# Reading the interface of a minibinder against a phage envelope protein

A phenylalanine stands out on the target, a phage envelope protein from Bacteroidota, with leucines from a three-helix, 63-residue minibinder gathered around it. All structures and binding outcomes here are computed, not measured.

Target sequence: MFTIAEIKAAHSNVKSGADFPAYITTIHGMGVIRYDVYVSDGHTDYYGERDFKISSDGKYDQLTISDVSNPGQFKVDLKAHQQGKTDYLTFCKDAAKSGVYKWQVVMKTLTCIYFDGAGQALLAEIIPQ

Starting binder: MSEELKELLEKLKKLFRKWYDKYGEKATILIGLEQQLIHDDPEREKVHIQAQREFLEEYKARK

Each change is made to the baseline, the best binder so far.

## Trial 1: E45F

Binder E45, in helix 3, hydrogen-bonds to the backbone of target Y88. Does E45F strengthen predicted binding?

Prediction: No, binding gets weaker. F45 meets target K59, Y88 and L89, but the binder shifts and helix 1 loses contacts. The new packing probably cannot replace the hydrogen bond.

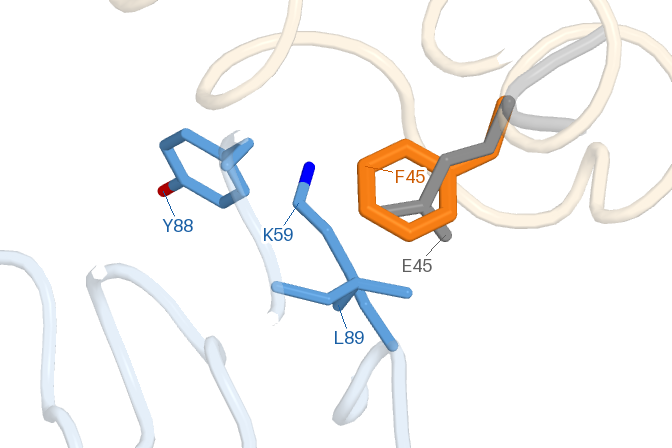
E45F near target K59, Y88 and L89, with the old binder overlaid on the new pose (old side chain gray, new orange, target blue). Each close-up shows one of several predicted models, with close polar atoms joined by dashes; a bond that most other predictions lack is treated as absent in the text.

## Trial 2: L30F and R53G

Binder L30, in helix 2, rests against target F20, P21 and P128; binder R53, in helix 3, hydrogen-bonds to target G84's backbone. Is the L30F/R53G variant expected to bind less or more avidly?

Prediction: Far less avidly. No reliable pose emerges. Crowding by phenylalanine, a lost hydrogen bond or glycine's loosening of the helix could each contribute.

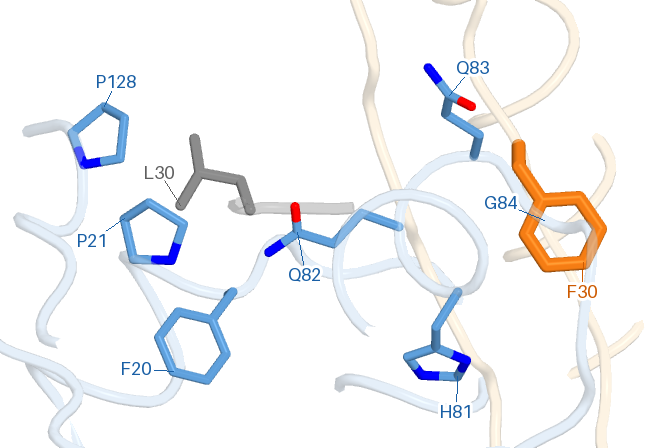
L30F, overlaid on the earlier pose, near target F20, P21 and P128.

## Trial 3: K11R and K26L

Binder K11, in helix 1, hydrogen-bonds to target S16's backbone and touches G17; binder K26, in helix 2, grazes target P128. What do K11R and K26L do to the interaction?

Prediction: They loosen it greatly. The binder cannot be placed with confidence, so contacts offer no explanation and neither change can be singled out.

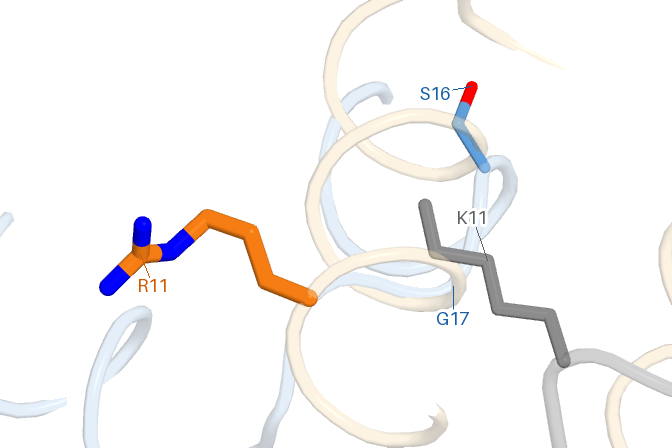
K11R, overlaid on the earlier pose, near target S16 and G17.

## Trial 4: T28Q

Binder T28, in helix 2, lies against target Q82. How does T28Q affect recognition?

Prediction: Recognition improves, and T28Q joins the baseline. Q28 contacts target Q83 instead, suggesting that a longer polar side chain better reaches this polar rim.

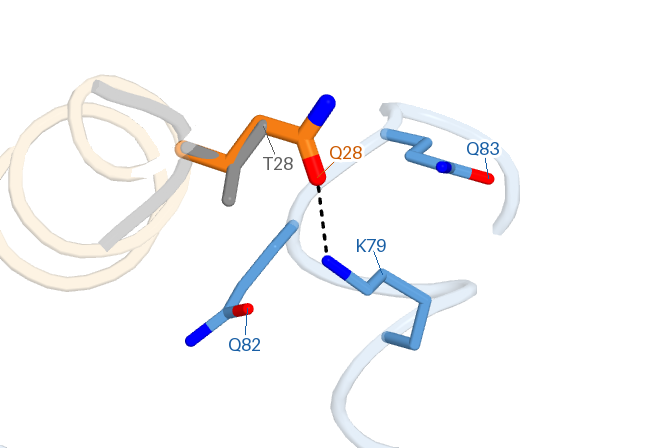
T28Q with target K79, Q82 and Q83.

## Trial 5: L33R and Q36F

In helix 2, binder L33 touches target F20 and I127, while binder Q36 touches target Y88 and hydrogen-bonds to W103. Do L33R and Q36F strengthen predicted binding?

Prediction: No, binding stays about the same. R33 keeps leucine's partners, adding target C112 and a hydrogen bond to Y114. F36 nestles among target H81, Y88, F91 and W103. Burying a charge and losing glutamine's bond may offset these gains.

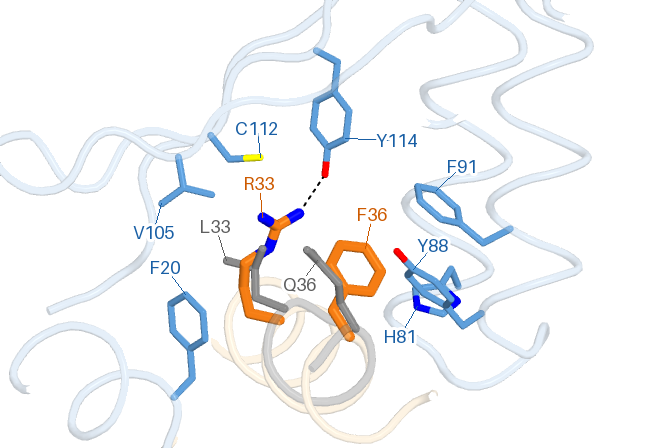
L33R and Q36F with target F20, H81, Y88, F91, C112 and Y114.

## Trial 6: R44E

Binder R44, in helix 3, lies along target K15 and hydrogen-bonds to its backbone. Is the R44E variant expected to bind less or more avidly?

Prediction: Less avidly. Despite its opposite charge, E44 hardly reaches target K15. Glutamate's side chain cannot donate arginine's hydrogen bond, which likely explains the loss.

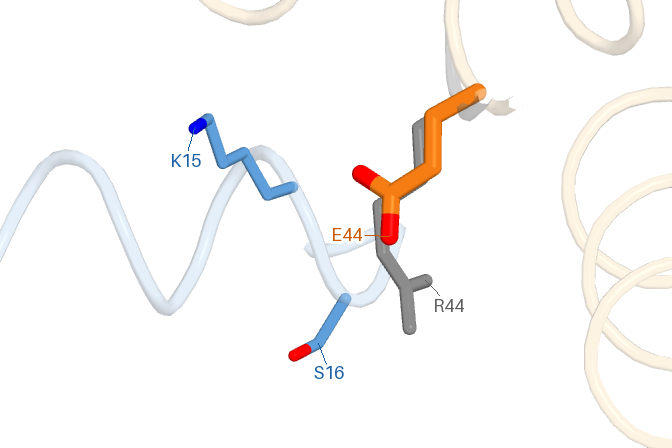
R44E with target K15 and S16.

## Trial 7: Q35T

Binder Q35, in helix 2, only brushes target H81, T86, D87 and Y88. What does Q35T do to the interaction?

Prediction: Nothing notable; the interaction holds. T35 hydrogen-bonds to target H81, but binder R44 loses its bond to target K15, perhaps an even trade.

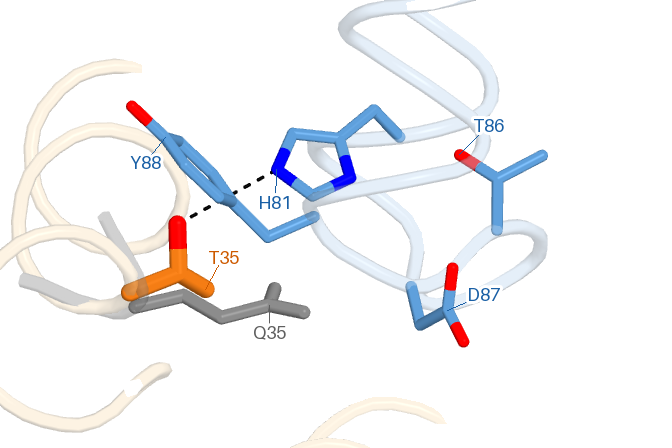
Q35T with target H81, T86, D87 and Y88.

## Trial 8: K18E

Binder K18, in helix 1, forms a salt bridge with target D19. How does K18E affect recognition?

Prediction: Recognition looks essentially the same. E18 makes no lasting target contact, so the bridge probably contributes little.

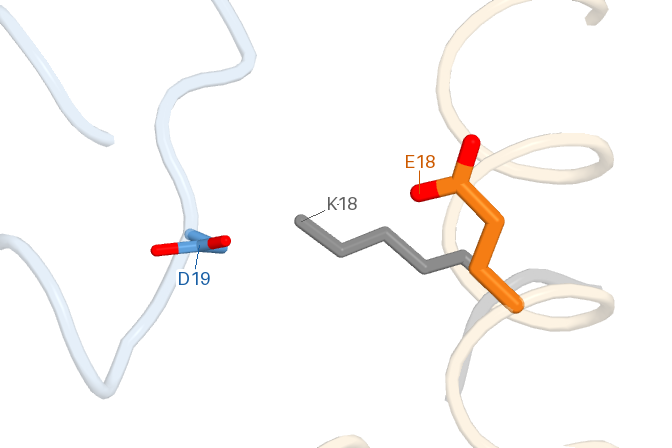
K18E with target D19.

## Trial 9: Q36E

Binder Q36 sits against target Y88 and W103, hydrogen-bonding to the latter. Does Q36E strengthen predicted binding?

Prediction: No, binding stays about the same. The similarly shaped glutamate keeps both neighbours without the hydrogen bond, which therefore seems dispensable.

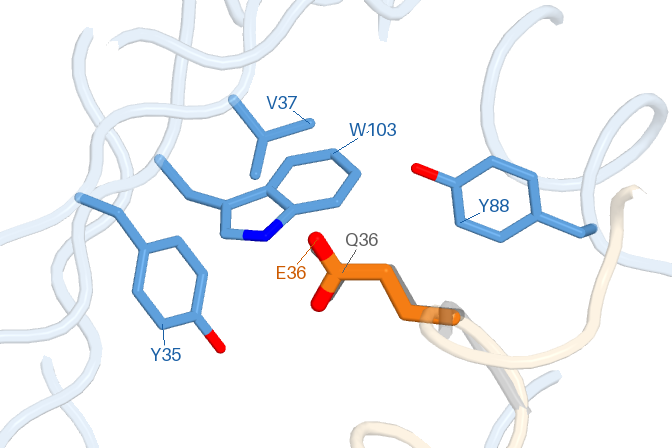
Q36E with target Y88 and W103.

## Trial 10: K22Q

Binder K22, in helix 1, skims target Q129. Is the K22Q variant expected to bind less or more avidly?

Prediction: About equally avidly. Q22 finds no steady partner, consistent with a peripheral position.

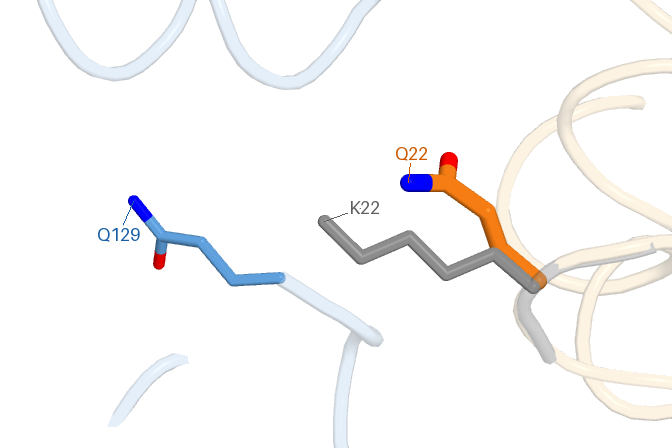
K22Q with target Q129.

## Trial 11: G32L and H39L

In helix 2, binder G32 scarcely meets target H81 and Q82, while binder H39 contacts target K59 and Y88. What do G32L and H39L do to the interaction?

Prediction: They loosen it. L32 reaches target Y88 and F91, and L39 adds target Y60. However, binder Q36 leaves target W103, and binder E45 loses its bond to target Y88. The leucines may displace useful neighbours, though their separate effects are unknown.

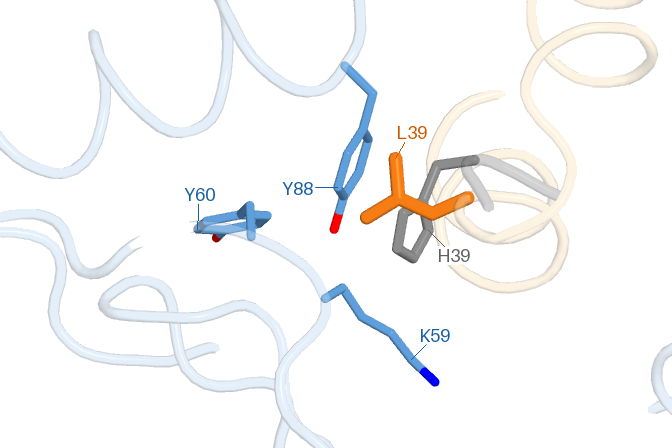
H39L with target K59, Y60 and Y88.

## Trial 12: E34N

Binder E34, in helix 2, touches target V14 and hydrogen-bonds to target F20's backbone. How does E34N affect recognition?

Prediction: Recognition improves, and E34N is carried forward. N34 keeps the backbone bond and also presses against target F20. A shorter, neutral amide plausibly fits better beside acidic target D19.

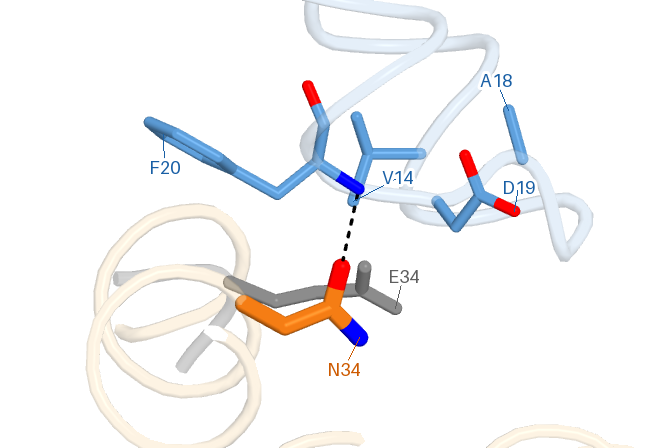
E34N with target V14, A18, D19 and F20.

## Trial 13: I38F and D40W

Binder I38, in helix 2, contacts target V14 and K15; binder D40, in the following loop, forms a salt bridge with that lysine. Do I38F and D40W strengthen predicted binding?

Prediction: No, binding stays about the same. F38 touches target V14 and A18, and W40 meets target K59. Aromatic packing may merely compensate for the lost bridge.

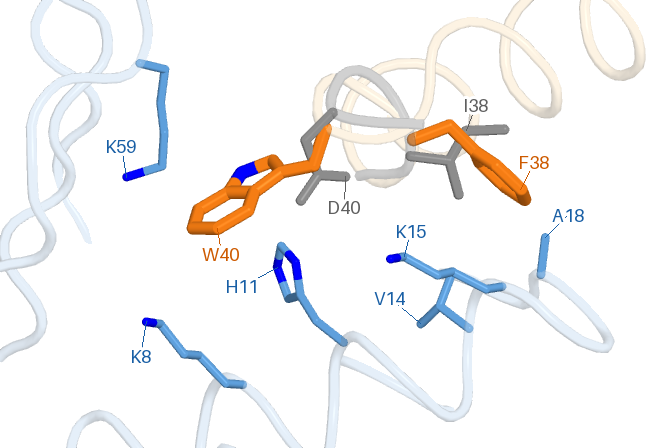
I38F and D40W with target V14, K15, A18 and K59.

## Trial 14: H39E

Binder H39 now leans on target Y88. Is the H39E variant expected to bind less or more avidly?

Prediction: About equally avidly. E39 retains that contact and forms a salt bridge with target K59. Packing lost elsewhere, at target D19 and K15, may cancel any benefit.

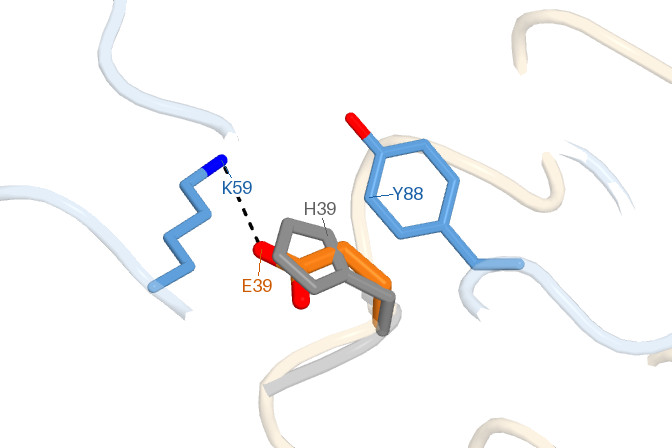
H39E with target K59 and Y88.

## Trial 15: K11G and I29R

Binder K11 touches target G17; binder I29, in helix 2, lies across target E125, I127 and P128. What do K11G and I29R do to the interaction?

Prediction: Nothing notable; the interaction holds. G11 loses steady contact, while R29 trades packing against target I127 for a hydrogen bond to target I126's backbone. The changes may be individually mild or may cancel.

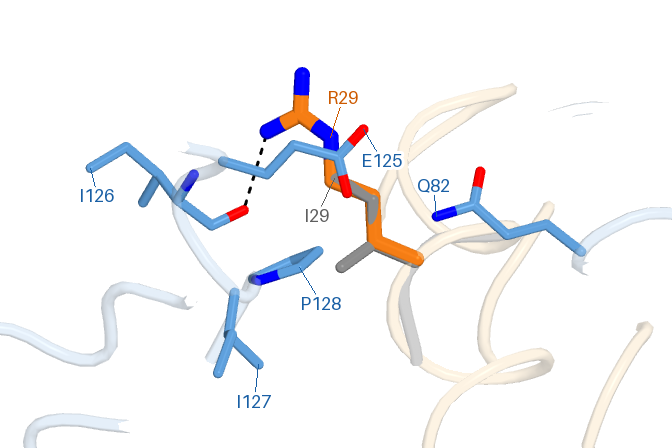
I29R with target E125, I126, I127 and P128.

## Trial 16: H39A and F55M

Binder H39 contacts target Y88, whereas binder F55, in helix 3, has no regular target partner. How do H39A and F55M affect recognition?

Prediction: Recognition improves, and both changes enter the baseline. A39 still touches target Y88, M55 stays off the interface, and binder Q35 gains a hydrogen bond to target T86's backbone. The helices may settle better, but neither change can be credited alone.

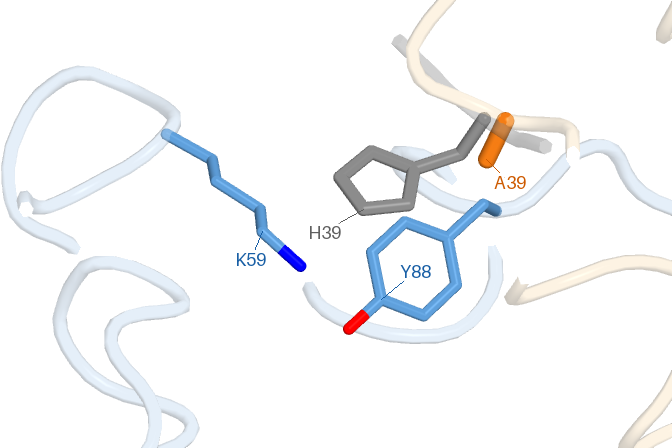
H39A with target K59 and Y88.

## Trial 17: K26R

Binder K26 makes only glancing contact with target P128. Does K26R strengthen predicted binding?

Prediction: No, binding stays about the same. R26 rests on target P128 and hydrogen-bonds to target I126's backbone. Immobilising a flexible side chain may cost what these contacts earn.

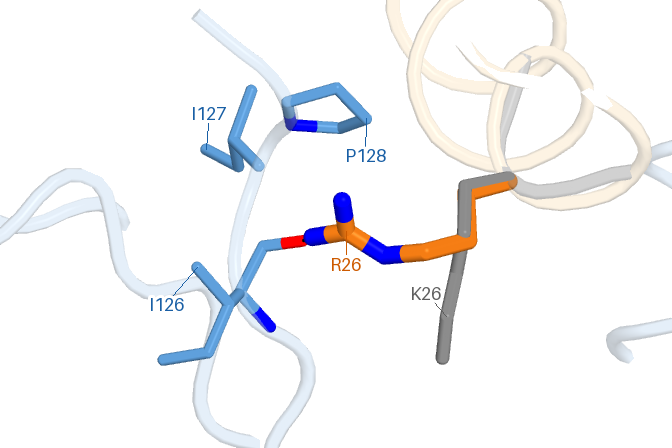
K26R with target I126, I127 and P128.

## What this target wants

The best design carries T28Q, E34N, H39A and F55M. It is predicted to bind far better than the start, with a confidently modelled interface.

Final binder: MSEELKELLEKLKKLFRKWYDKYGEKAQILIGLNQQLIADDPEREKVHIQAQREMLEEYKARK

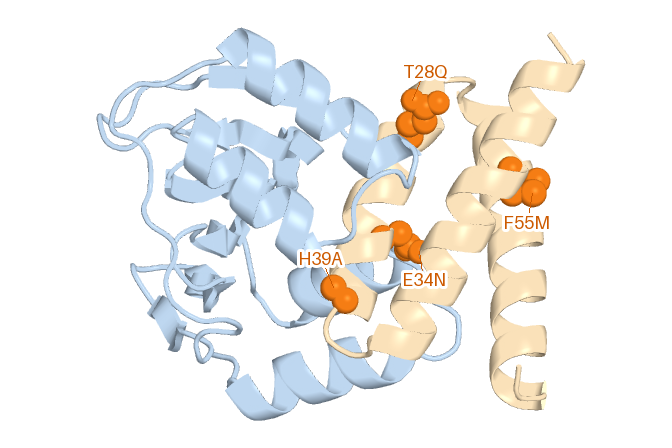
The final complex, with the target pale blue, the binder pale orange and changed side chains as orange spheres.

The predictions favor a hydrophobic face on helix 2: binder I29, L30, L33 and L37 cover the patch around target F20, P21, I127 and P128. Neutral amides suit its borders, where binder N34 hydrogen-bonds to the backbone of target A18, D19 and F20, and binder Q28 to target K79 and Q83.

They also favor keeping binder R44 and E45 on helix 3, and pairing a small alanine at binder position 39 with methionine at 55. Changes to avoid are E45F, R44E and the pairs G32L/H39L, L30F/R53G and K11R/K26L, especially the last two. Extra aromatic contacts or salt bridges do not reliably improve predicted binding.